The surface covered by this nanobody was a mostly helical patch on a helix-turn-helix protein from Bacteroidota, where a few nonpolar side chains lay among polar and charged ones. Every structure and binding outcome here came from computation, not from measurement.

The target sequence: MLRVKEVAKSKNISLEQLANILQINRVTLSRTINGNPTVETLTKIANALDVEINELFSSSKGNTKLHGYVEYKNEVYRINSKKDLENLLDVVNP

The starting nanobody: QLQLVESGGGLVQAGGSMRLSCAASRNTEYMDTGWHRQAPGKQRELVAKILLGQTNYADSVKGRFTISRDNTKNTVYLQMNSLKVEDTAVYYCAARDFSYGEMYWGQGTQVTVSS

Computed backbone of the complex, before any changes:
């Protein structure tokens, strides 16, 4: 589960402003953050918001568990833990 | 496609102040824009950056340097106060395009702080 809107709000950045930073329209940003964005796209969002990529994930129903999917080189990775995210980062960024 | 031109560098005595300017050839409001520096024999390091009013400073300059932006002039400023000899470096203006991850660099301006 991605919490991009919450993180942007904490940085006083509207989703409209974030879309401008990423040079995409607001509709495209909404589809991206509600879908299965690539690791490249998540990295761009994290960098634009000045956070680590793991801060973009949240657990279901407000607990601390990670839950989500990430696409890298046309493969979808299920992320259900911090360990899953760390493993993927090792693949992307040796 | 983006040109950055620094000005305002020069010689200043320790304890003094200096203001650097970075004029951009187009609007950089949605780019992470700011300053890096490179002292002789050292790696280039981030000094300060600004995006939509959010600022970030290197620990070595916090409280002494202030970055600001004037979007009407496409210009970013670095006000440097309480300068130290160790602030001596070439200061580069830089802007980061988050869509393509590209860094645009100016040619640099020398800042020399004498004791």
């Amino acid at each position: 589960m991605l919490r991009v809107k919450e993180v942007a709000k904490s940085k006083n950045i509207s989703l409209e402003q974030l879309a401008n930073i990423l040079q995409i329209n607001r509709v495209t940003l909404s589809r991206t953050i509600n879908g299965n964005p690539t690791v490249e796209t998540l990295t761009k969002i994290a960098n634009a918001l000045d956070v680590e990529i793991n801060e973009l994930f949240s657990s279901s129903k407000g607990n601390t568990k990670l839950h989500g999917y990430v696409e890298y080189k046309n493969e979808v990775y299920r992320i259900n833990s911090k360990k899953d995210l760390e493993n993927l980062l090792d693949v992307v960024n040796p | 496609q983006l040109q950055l031109v620094e000005s305002g560098g020069g010689l200043v005595q320790a304890g003094g102040s200096m203001r650097l300017s970075c004029a951009a050839s187009r609007n950089t409001e949605y780019m992470d824009t700011g300053w890096h520096r490179q002292a002789p024999g050292k790696q280039r390091e981030l000094v300060a950056k600004i995006l939509l009013g959010q600022t970030n400073y290197a620990d070595s300059v916090k409280g002494r340097f202030t970055i600001s932006r004037d979007n009407t002039k496409n210009t970013v400023y670095l006000q440097m106060n309480s300068l130290k000899v160790e602030d001596t470096a070439v200061y580069y203006c830089a802007a980061r395009d988050f869509s393509y991850g590209e860094m645009y660099w100016g040619q640099g301006t020398q800042v020399t702080v004498s004791s």

Residues are numbered sequentially along each chain, not by an antibody scheme. At the start, all three of the binder's recognition loops reached the target: Y30 in CDR1, L51 and L52 in CDR2, and F98 in CDR3 gathered around target I21. Each mutant was built on the best design so far, the baseline, and compared with it.

## Mutant 1: L52Y+Q54T+D97H

L52Y+Q54T+D97H in the binder was expected to lower affinity for the target. In CDR2, L52 had rested against target Q17 and I21 while Q54 grazed target K11 and N12; in CDR3, D97 had hydrogen-bonded to target Q23. The mutant could not be placed reliably, so its contacts were unknown. The larger tyrosine may have fitted poorly, but any of the three mutations could have been responsible.

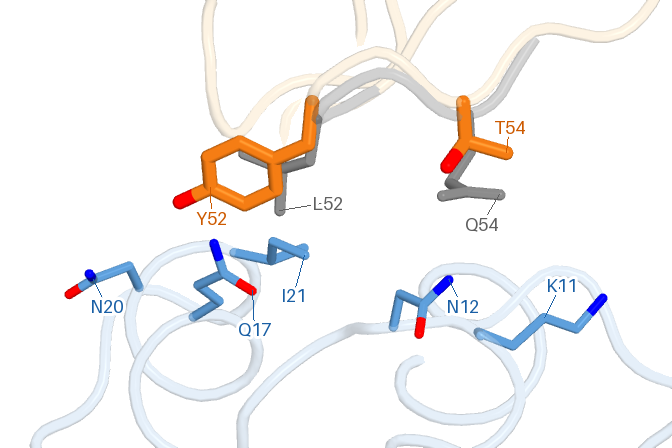
L52Y and Q54T overlaid on the baseline pose near target K11, N12, Q17 and I21, with old side chains gray, new ones orange and target residues blue. Each close-up shows one of several predicted models, with close polar atoms joined by dashes; only those that persist from model to model count as bonds in the text.

## Mutant 2: K49H+L51Y+R96T

K49H+L51Y+R96T was flagged for a possible loss of predicted affinity. In CDR2, K49 had brushed target D50 and L51 had leaned on target I21, while R96 in CDR3 had met target N47. No dependable pose emerged. Crowding beside target I21 or less positive charge near target D50 might explain it.

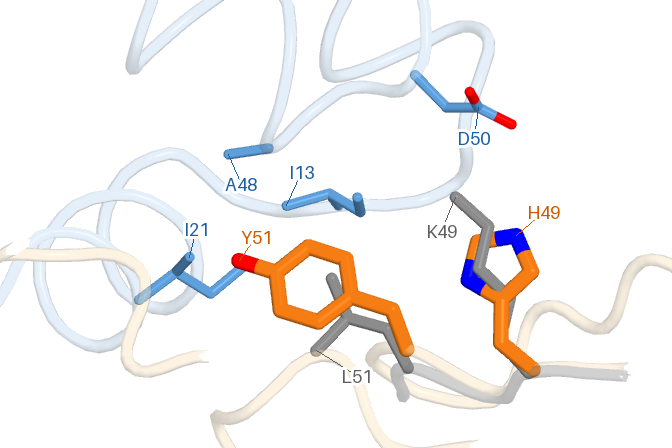
L51Y and K49H overlaid on the baseline pose, with target I13, I21, A48 and D50.

## Mutant 3: S99A

With S99A, the binder was predicted to bind more strongly than the baseline. This CDR3 serine had hydrogen-bonded to the backbone of target L22. Alanine packed against that residue instead, keeping the contact with target Q23 and the bond from its own backbone to target K44. Binder Y100 also settled against target Q23. The hydroxyl apparently offered less than the new packing, perhaps because burying a polar group means giving up its bonds to water. S99A was carried forward.

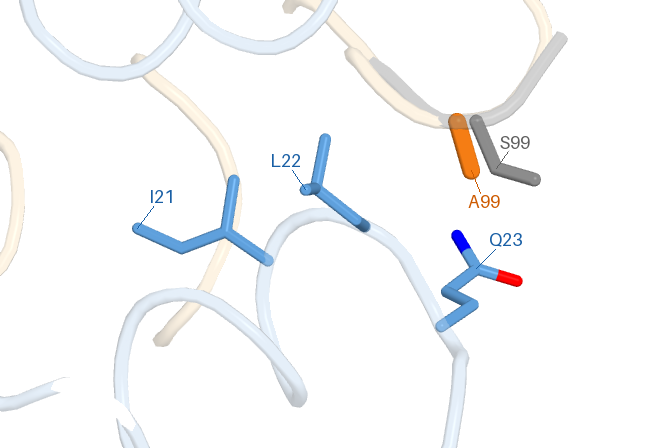
S99A beside target I21, L22 and Q23.

## Mutant 4: L52Y+F98S

L52Y+F98S was expected to lower affinity sharply. F98 in CDR3 had spread its ring across target I21, N47 and A48, and L52 in CDR2 had covered target Q17 and I21. The mutant had no trustworthy pose. Serine offers little of a ring's nonpolar surface, a plausible cause, although L52Y may have contributed.

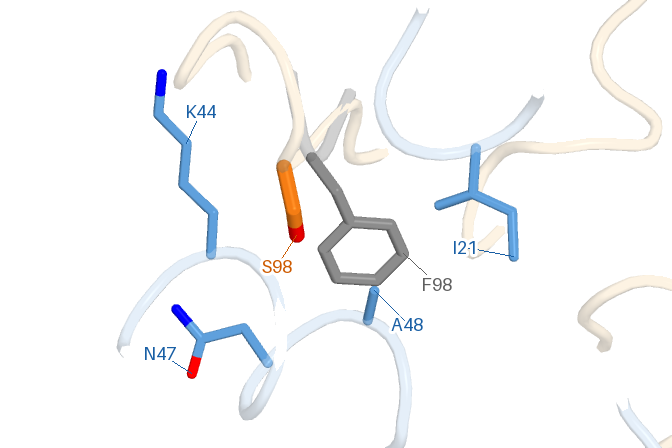
F98S overlaid on the baseline pose, with target I21, K44, N47 and A48.

## Mutant 5: Q54N+Y100T

Q54N+Y100T registered as a possible gain in predicted affinity. In CDR2, the shorter N54 preserved a hydrogen bond that Q54 had by then formed with the backbone of target K11. In CDR3, T100 gave up the tyrosine's contact with target Q23. Elsewhere, binder K49 gained a salt bridge to target D50, which may have outweighed that loss. Both mutations joined the baseline.

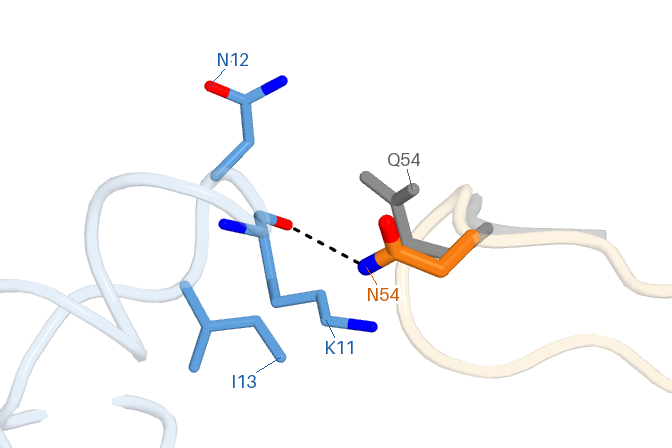
Q54N beside target K11, N12 and I13.

## Mutant 6: L51I+A99L

The L51I+A99L mutant was predicted to bind far more weakly than the baseline. L51 in CDR2 had touched target I21, and A99 in CDR3 had nestled against target L22 and Q23. The new pose was uncertain. Leucine may have been too large for the alanine's place, or isoleucine's branch near the backbone may have disturbed the packing.

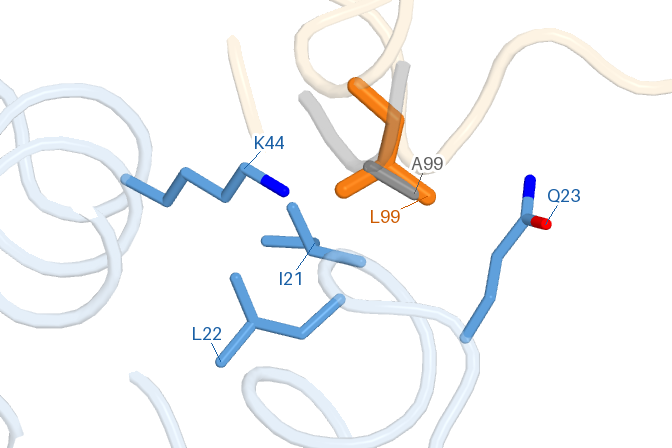
A99L beside target I21, L22, Q23 and K44.

## Mutant 7: Y30N+F98Y+A99L

Y30N+F98Y+A99L was expected to reduce affinity greatly. Y30 in CDR1 had lain across target Q17, N20 and I21, hydrogen-bonding to N20. The mutant removed that ring and, in CDR3, added a hydroxyl to the ring covering target I21 and A48 and bulk beside target L22. Without a reliable pose, these effects could not be untangled.

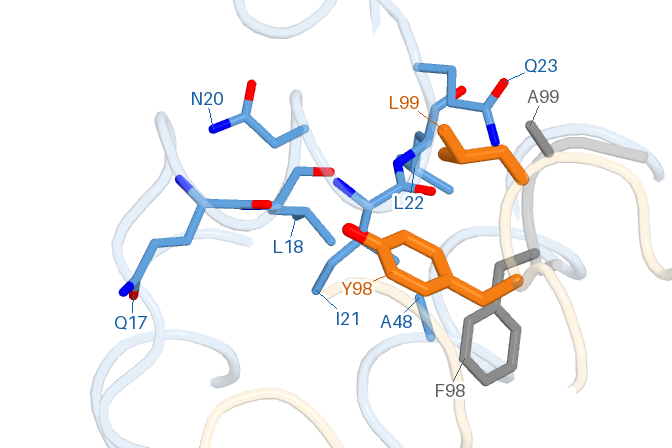
F98Y and A99L overlaid on the baseline pose, near target I21, L22, Q23 and A48.

## Mutant 8: Y30D+N56F+D97L

Y30D+N56F+D97L drew a flag for a possible large loss of predicted affinity. Aspartate put a short, charged group where binder Y30 had covered target I21. Leucine could not repeat the side-chain hydrogen bond from binder D97 to target Q23, while N56 in CDR2 had only skimmed target D50. No clear pose formed, and the missing ring was one plausible reason.

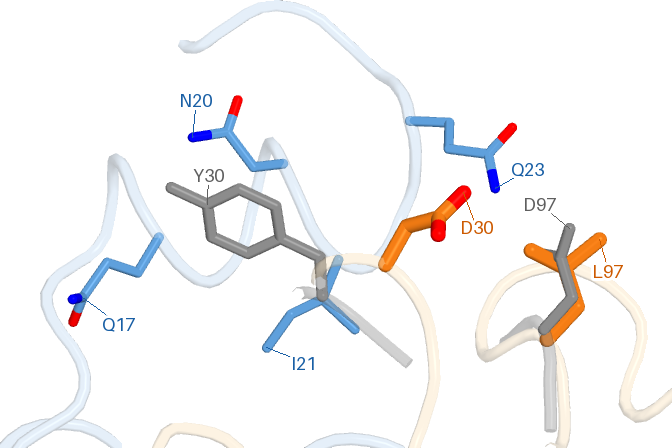
Y30D and D97L overlaid on the baseline pose, with target Q17, N20, I21 and Q23.

## Mutant 9: T55I+N56T

With T55I+N56T, the binder was predicted to bind about as strongly as the baseline. Position 55 in CDR2 made no lasting contact with either side chain. Its neighbor T56 turned a faint touch on target D50 into a hydrogen bond, but binder L52 slipped off target I21. The two changes may have canceled out, and neither mutation was kept.

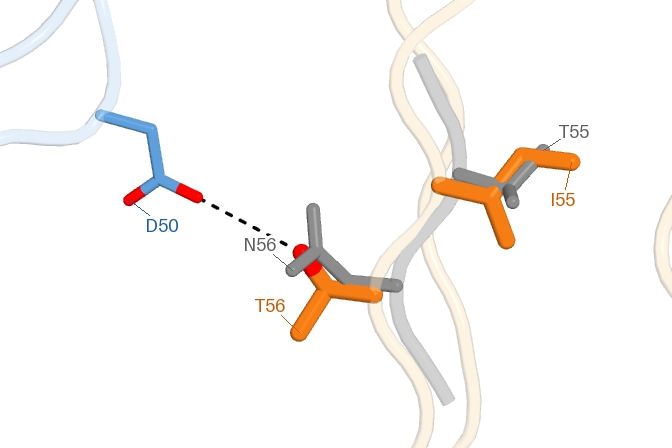
N56T and T55I with target D50.

## Mutant 10: K49L+L52V

K49L+L52V in CDR2 was expected to cut affinity steeply. Leucine removed the charge behind the salt bridge to target D50, and valine shortened the side chain that had reached target Q17 and I21. Either could have been costly, and the mutant had no dependable placement to tell them apart.

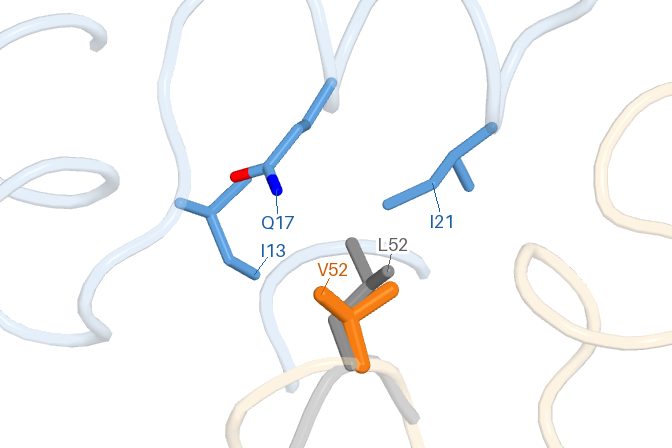
L52V overlaid on the baseline pose, with target I13, Q17 and I21.

## Mutant 11: L52F+N54R+N56P

For L52F+N54R+N56P, the prediction signaled a possible large affinity loss. These CDR2 mutations put a ring where leucine had met target Q17 and I21, a positive charge where asparagine had bonded to the backbone of target K11, and a proline near target D50. The pose was unresolved, leaving crowding, repulsion and backbone strain as candidate explanations.

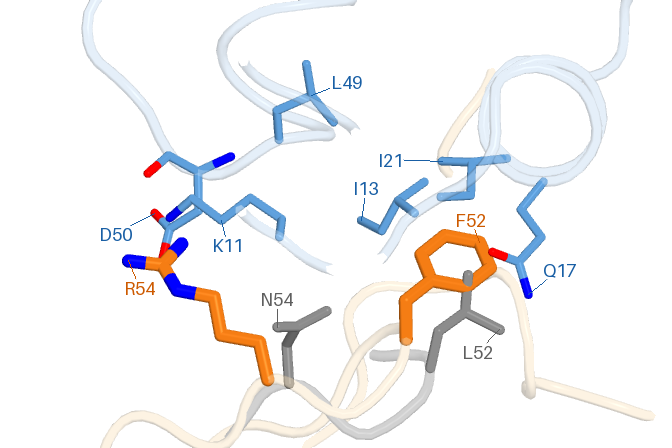
L52F and N54R overlaid on the baseline pose, near target K11, Q17, I21 and D50.

## Mutant 12: D32S+R96E+T100R

The D32S+R96E+T100R mutant was predicted to bind more tightly than the baseline. Position 32 in CDR1 made no stable contact before or after. Nor did position 96 in CDR3, which had by then lost its hold on target N47. Binder R100 just reached target Q23, which threonine had not. The contacts did little to explain the gain, but all three mutations were kept.

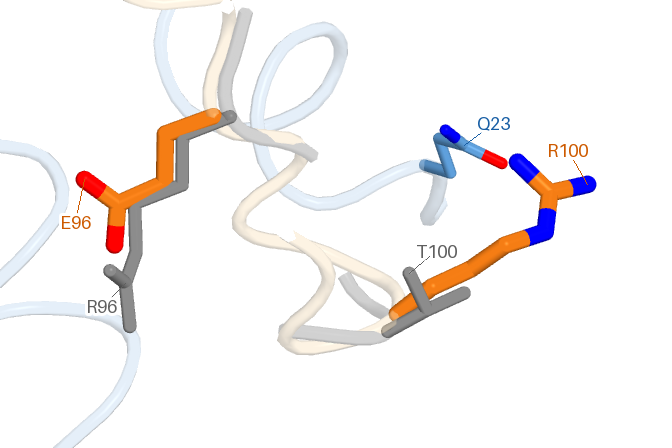
R96E and T100R with target Q23.

## Mutant 13: T33V+G53S+G101S

T33V+G53S+G101S was expected to raise affinity for the target. None of the old residues had held a steady contact, and neither did V33 in CDR1. S53 in CDR2 grazed target N12 and S101 in CDR3 grazed target K44, while binder L52 lost its packing on target I21. Replacing flexible glycines may have steadied the loops, though the contacts gave no clear reason. This mutant became the baseline.

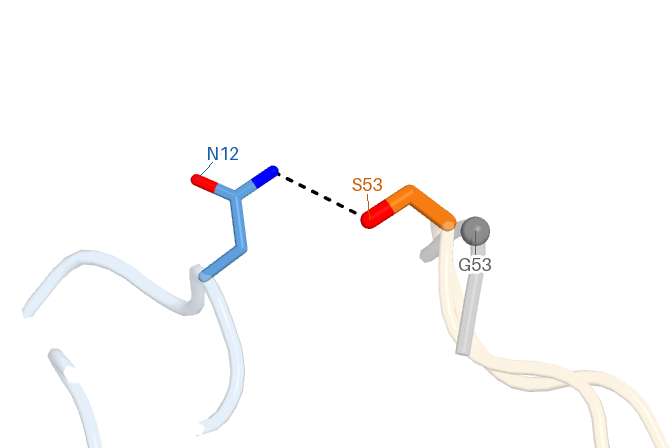
G53S beside target N12.

## Mutant 14: Y30L+D97Y+S101A

Y30L+D97Y+S101A was flagged for a possible steep fall in predicted affinity. In CDR3, D97 and S101 had been only lightly touching target Q23 and K44, whereas Y30 in CDR1 had spanned target Q17, N20 and I21. No convincing pose emerged. Leucine lacks tyrosine's flat ring and hydroxyl, which may have mattered, as may the added bulk at binder position 97.

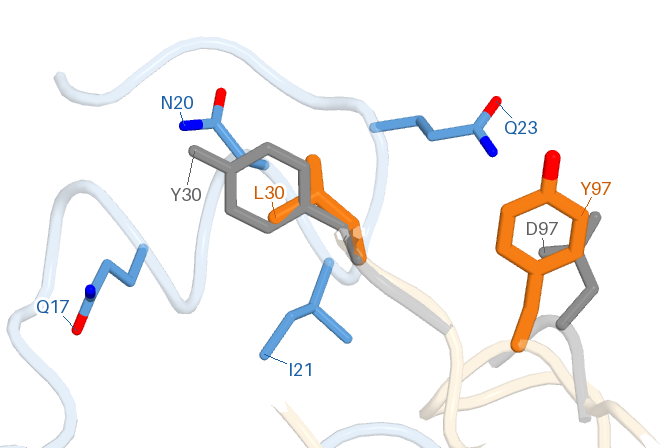
Y30L and D97Y overlaid on the baseline pose, with target Q17, N20, I21 and Q23.

## Mutant 15: Y30H+A99N+R100H

With Y30H+A99N+R100H, modeled binding was much weaker than the baseline's. Binder R100 had by then formed a hydrogen bond to target Q23, which histidine may have been too short to keep. The other mutations put a smaller, more polar ring by target I21 and a larger, polar side chain by target L22. The uncertain pose singled out none of them.

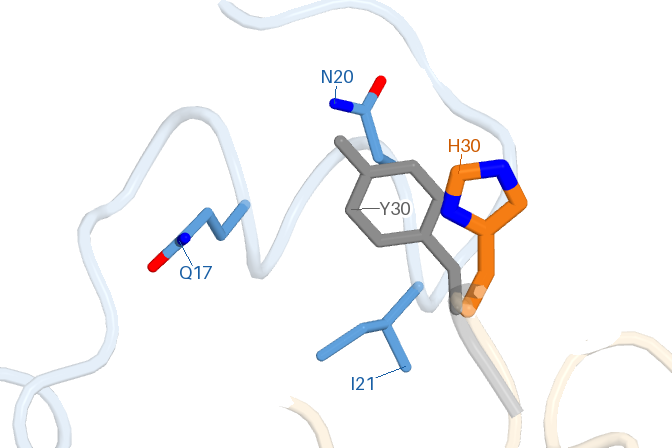
Y30H overlaid on the baseline pose, with target Q17, N20 and I21.

## Mutant 16: T28I+S32Q+E96R

T28I+S32Q+E96R was expected to leave affinity roughly intact. The two CDR1 positions had no lasting target contact before or after, and the restored R96 in CDR3 merely brushed target N47. This suggested that glutamate at binder position 96 was not essential. The baseline stayed as it was.

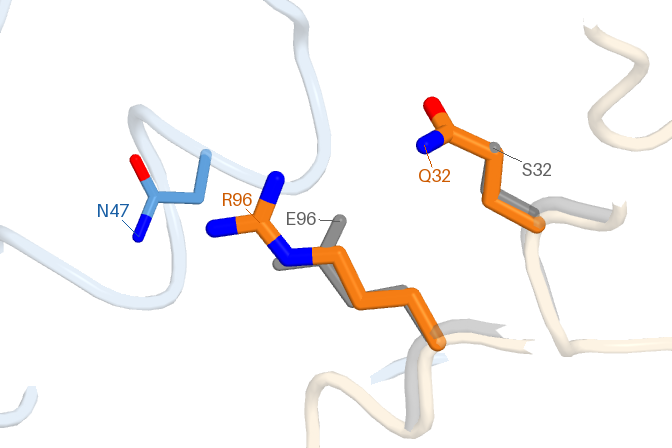
E96R and S32Q with target N47.

## Mutant 17: N56D+F98V+R100K

N56D+F98V+R100K pointed to a possible large drop in predicted affinity. In CDR2, D56 replaced a hydrogen bond to target D50 with a close pair of negative charges. In CDR3, V98 still met target I21 and N47 but traded target A48 for K44, and K100 kept only a faint touch where arginine had bonded to target Q23. Binder L51 gained packing on target A48 and binder D97 a hydrogen bond to target Q23, apparently too little to offset the repulsion, lost bonds and missing ring. The mutant was set aside.

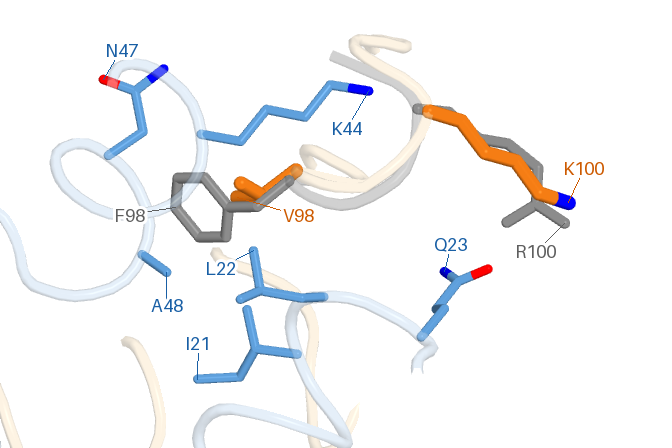
F98V and R100K with target I21, Q23, K44, N47 and A48.

## What this target wants

The best design was mutant 13, predicted to bind far better than the start. It carried D32S+T33V+G53S+Q54N+R96E+S99A+Y100R+G101S.

Its sequence: QLQLVESGGGLVQAGGSMRLSCAASRNTEYMSVGWHRQAPGKQRELVAKILLSNTNYADSVKGRFTISRDNTKNTVYLQMNSLKVEDTAVYYCAAEDFARSEMYWGQGTQVTVSS

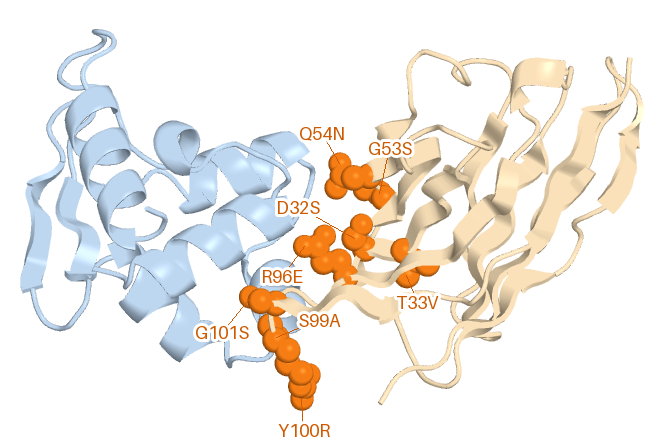
The whole final complex, with the target pale blue, the binder pale orange and side chains that differ from the start as orange spheres.

The predictions favored an aromatic and nonpolar core: binder Y30 across target Q17, N20 and I21, binder F98 across target I21, N47 and A48, binder L51 on target I21, and binder L52 on target I13 and Q17. Every mutant that altered one of these four fared worse, although none was changed alone. Binder position 99 favored a small alanine against target L22 and Q23, the only gain traced to a single mutation.

Around that core, the favored design used polar partners. Binder K49 offered target D50 a positive charge and binder N56 offered it a neutral hydrogen bond, a role threonine also filled. Binder N54 bonded to the backbone of target K11, and the long binder R100 to target Q23. Binder positions 28, 32, 55 and 96 appeared tolerant of change.

With the caution that these mutations came in groups, the predictions argued against replacing either aromatic ring, reshaping the two leucines, enlarging binder position 99, or facing target D50 with a negative charge or without its lysine partner.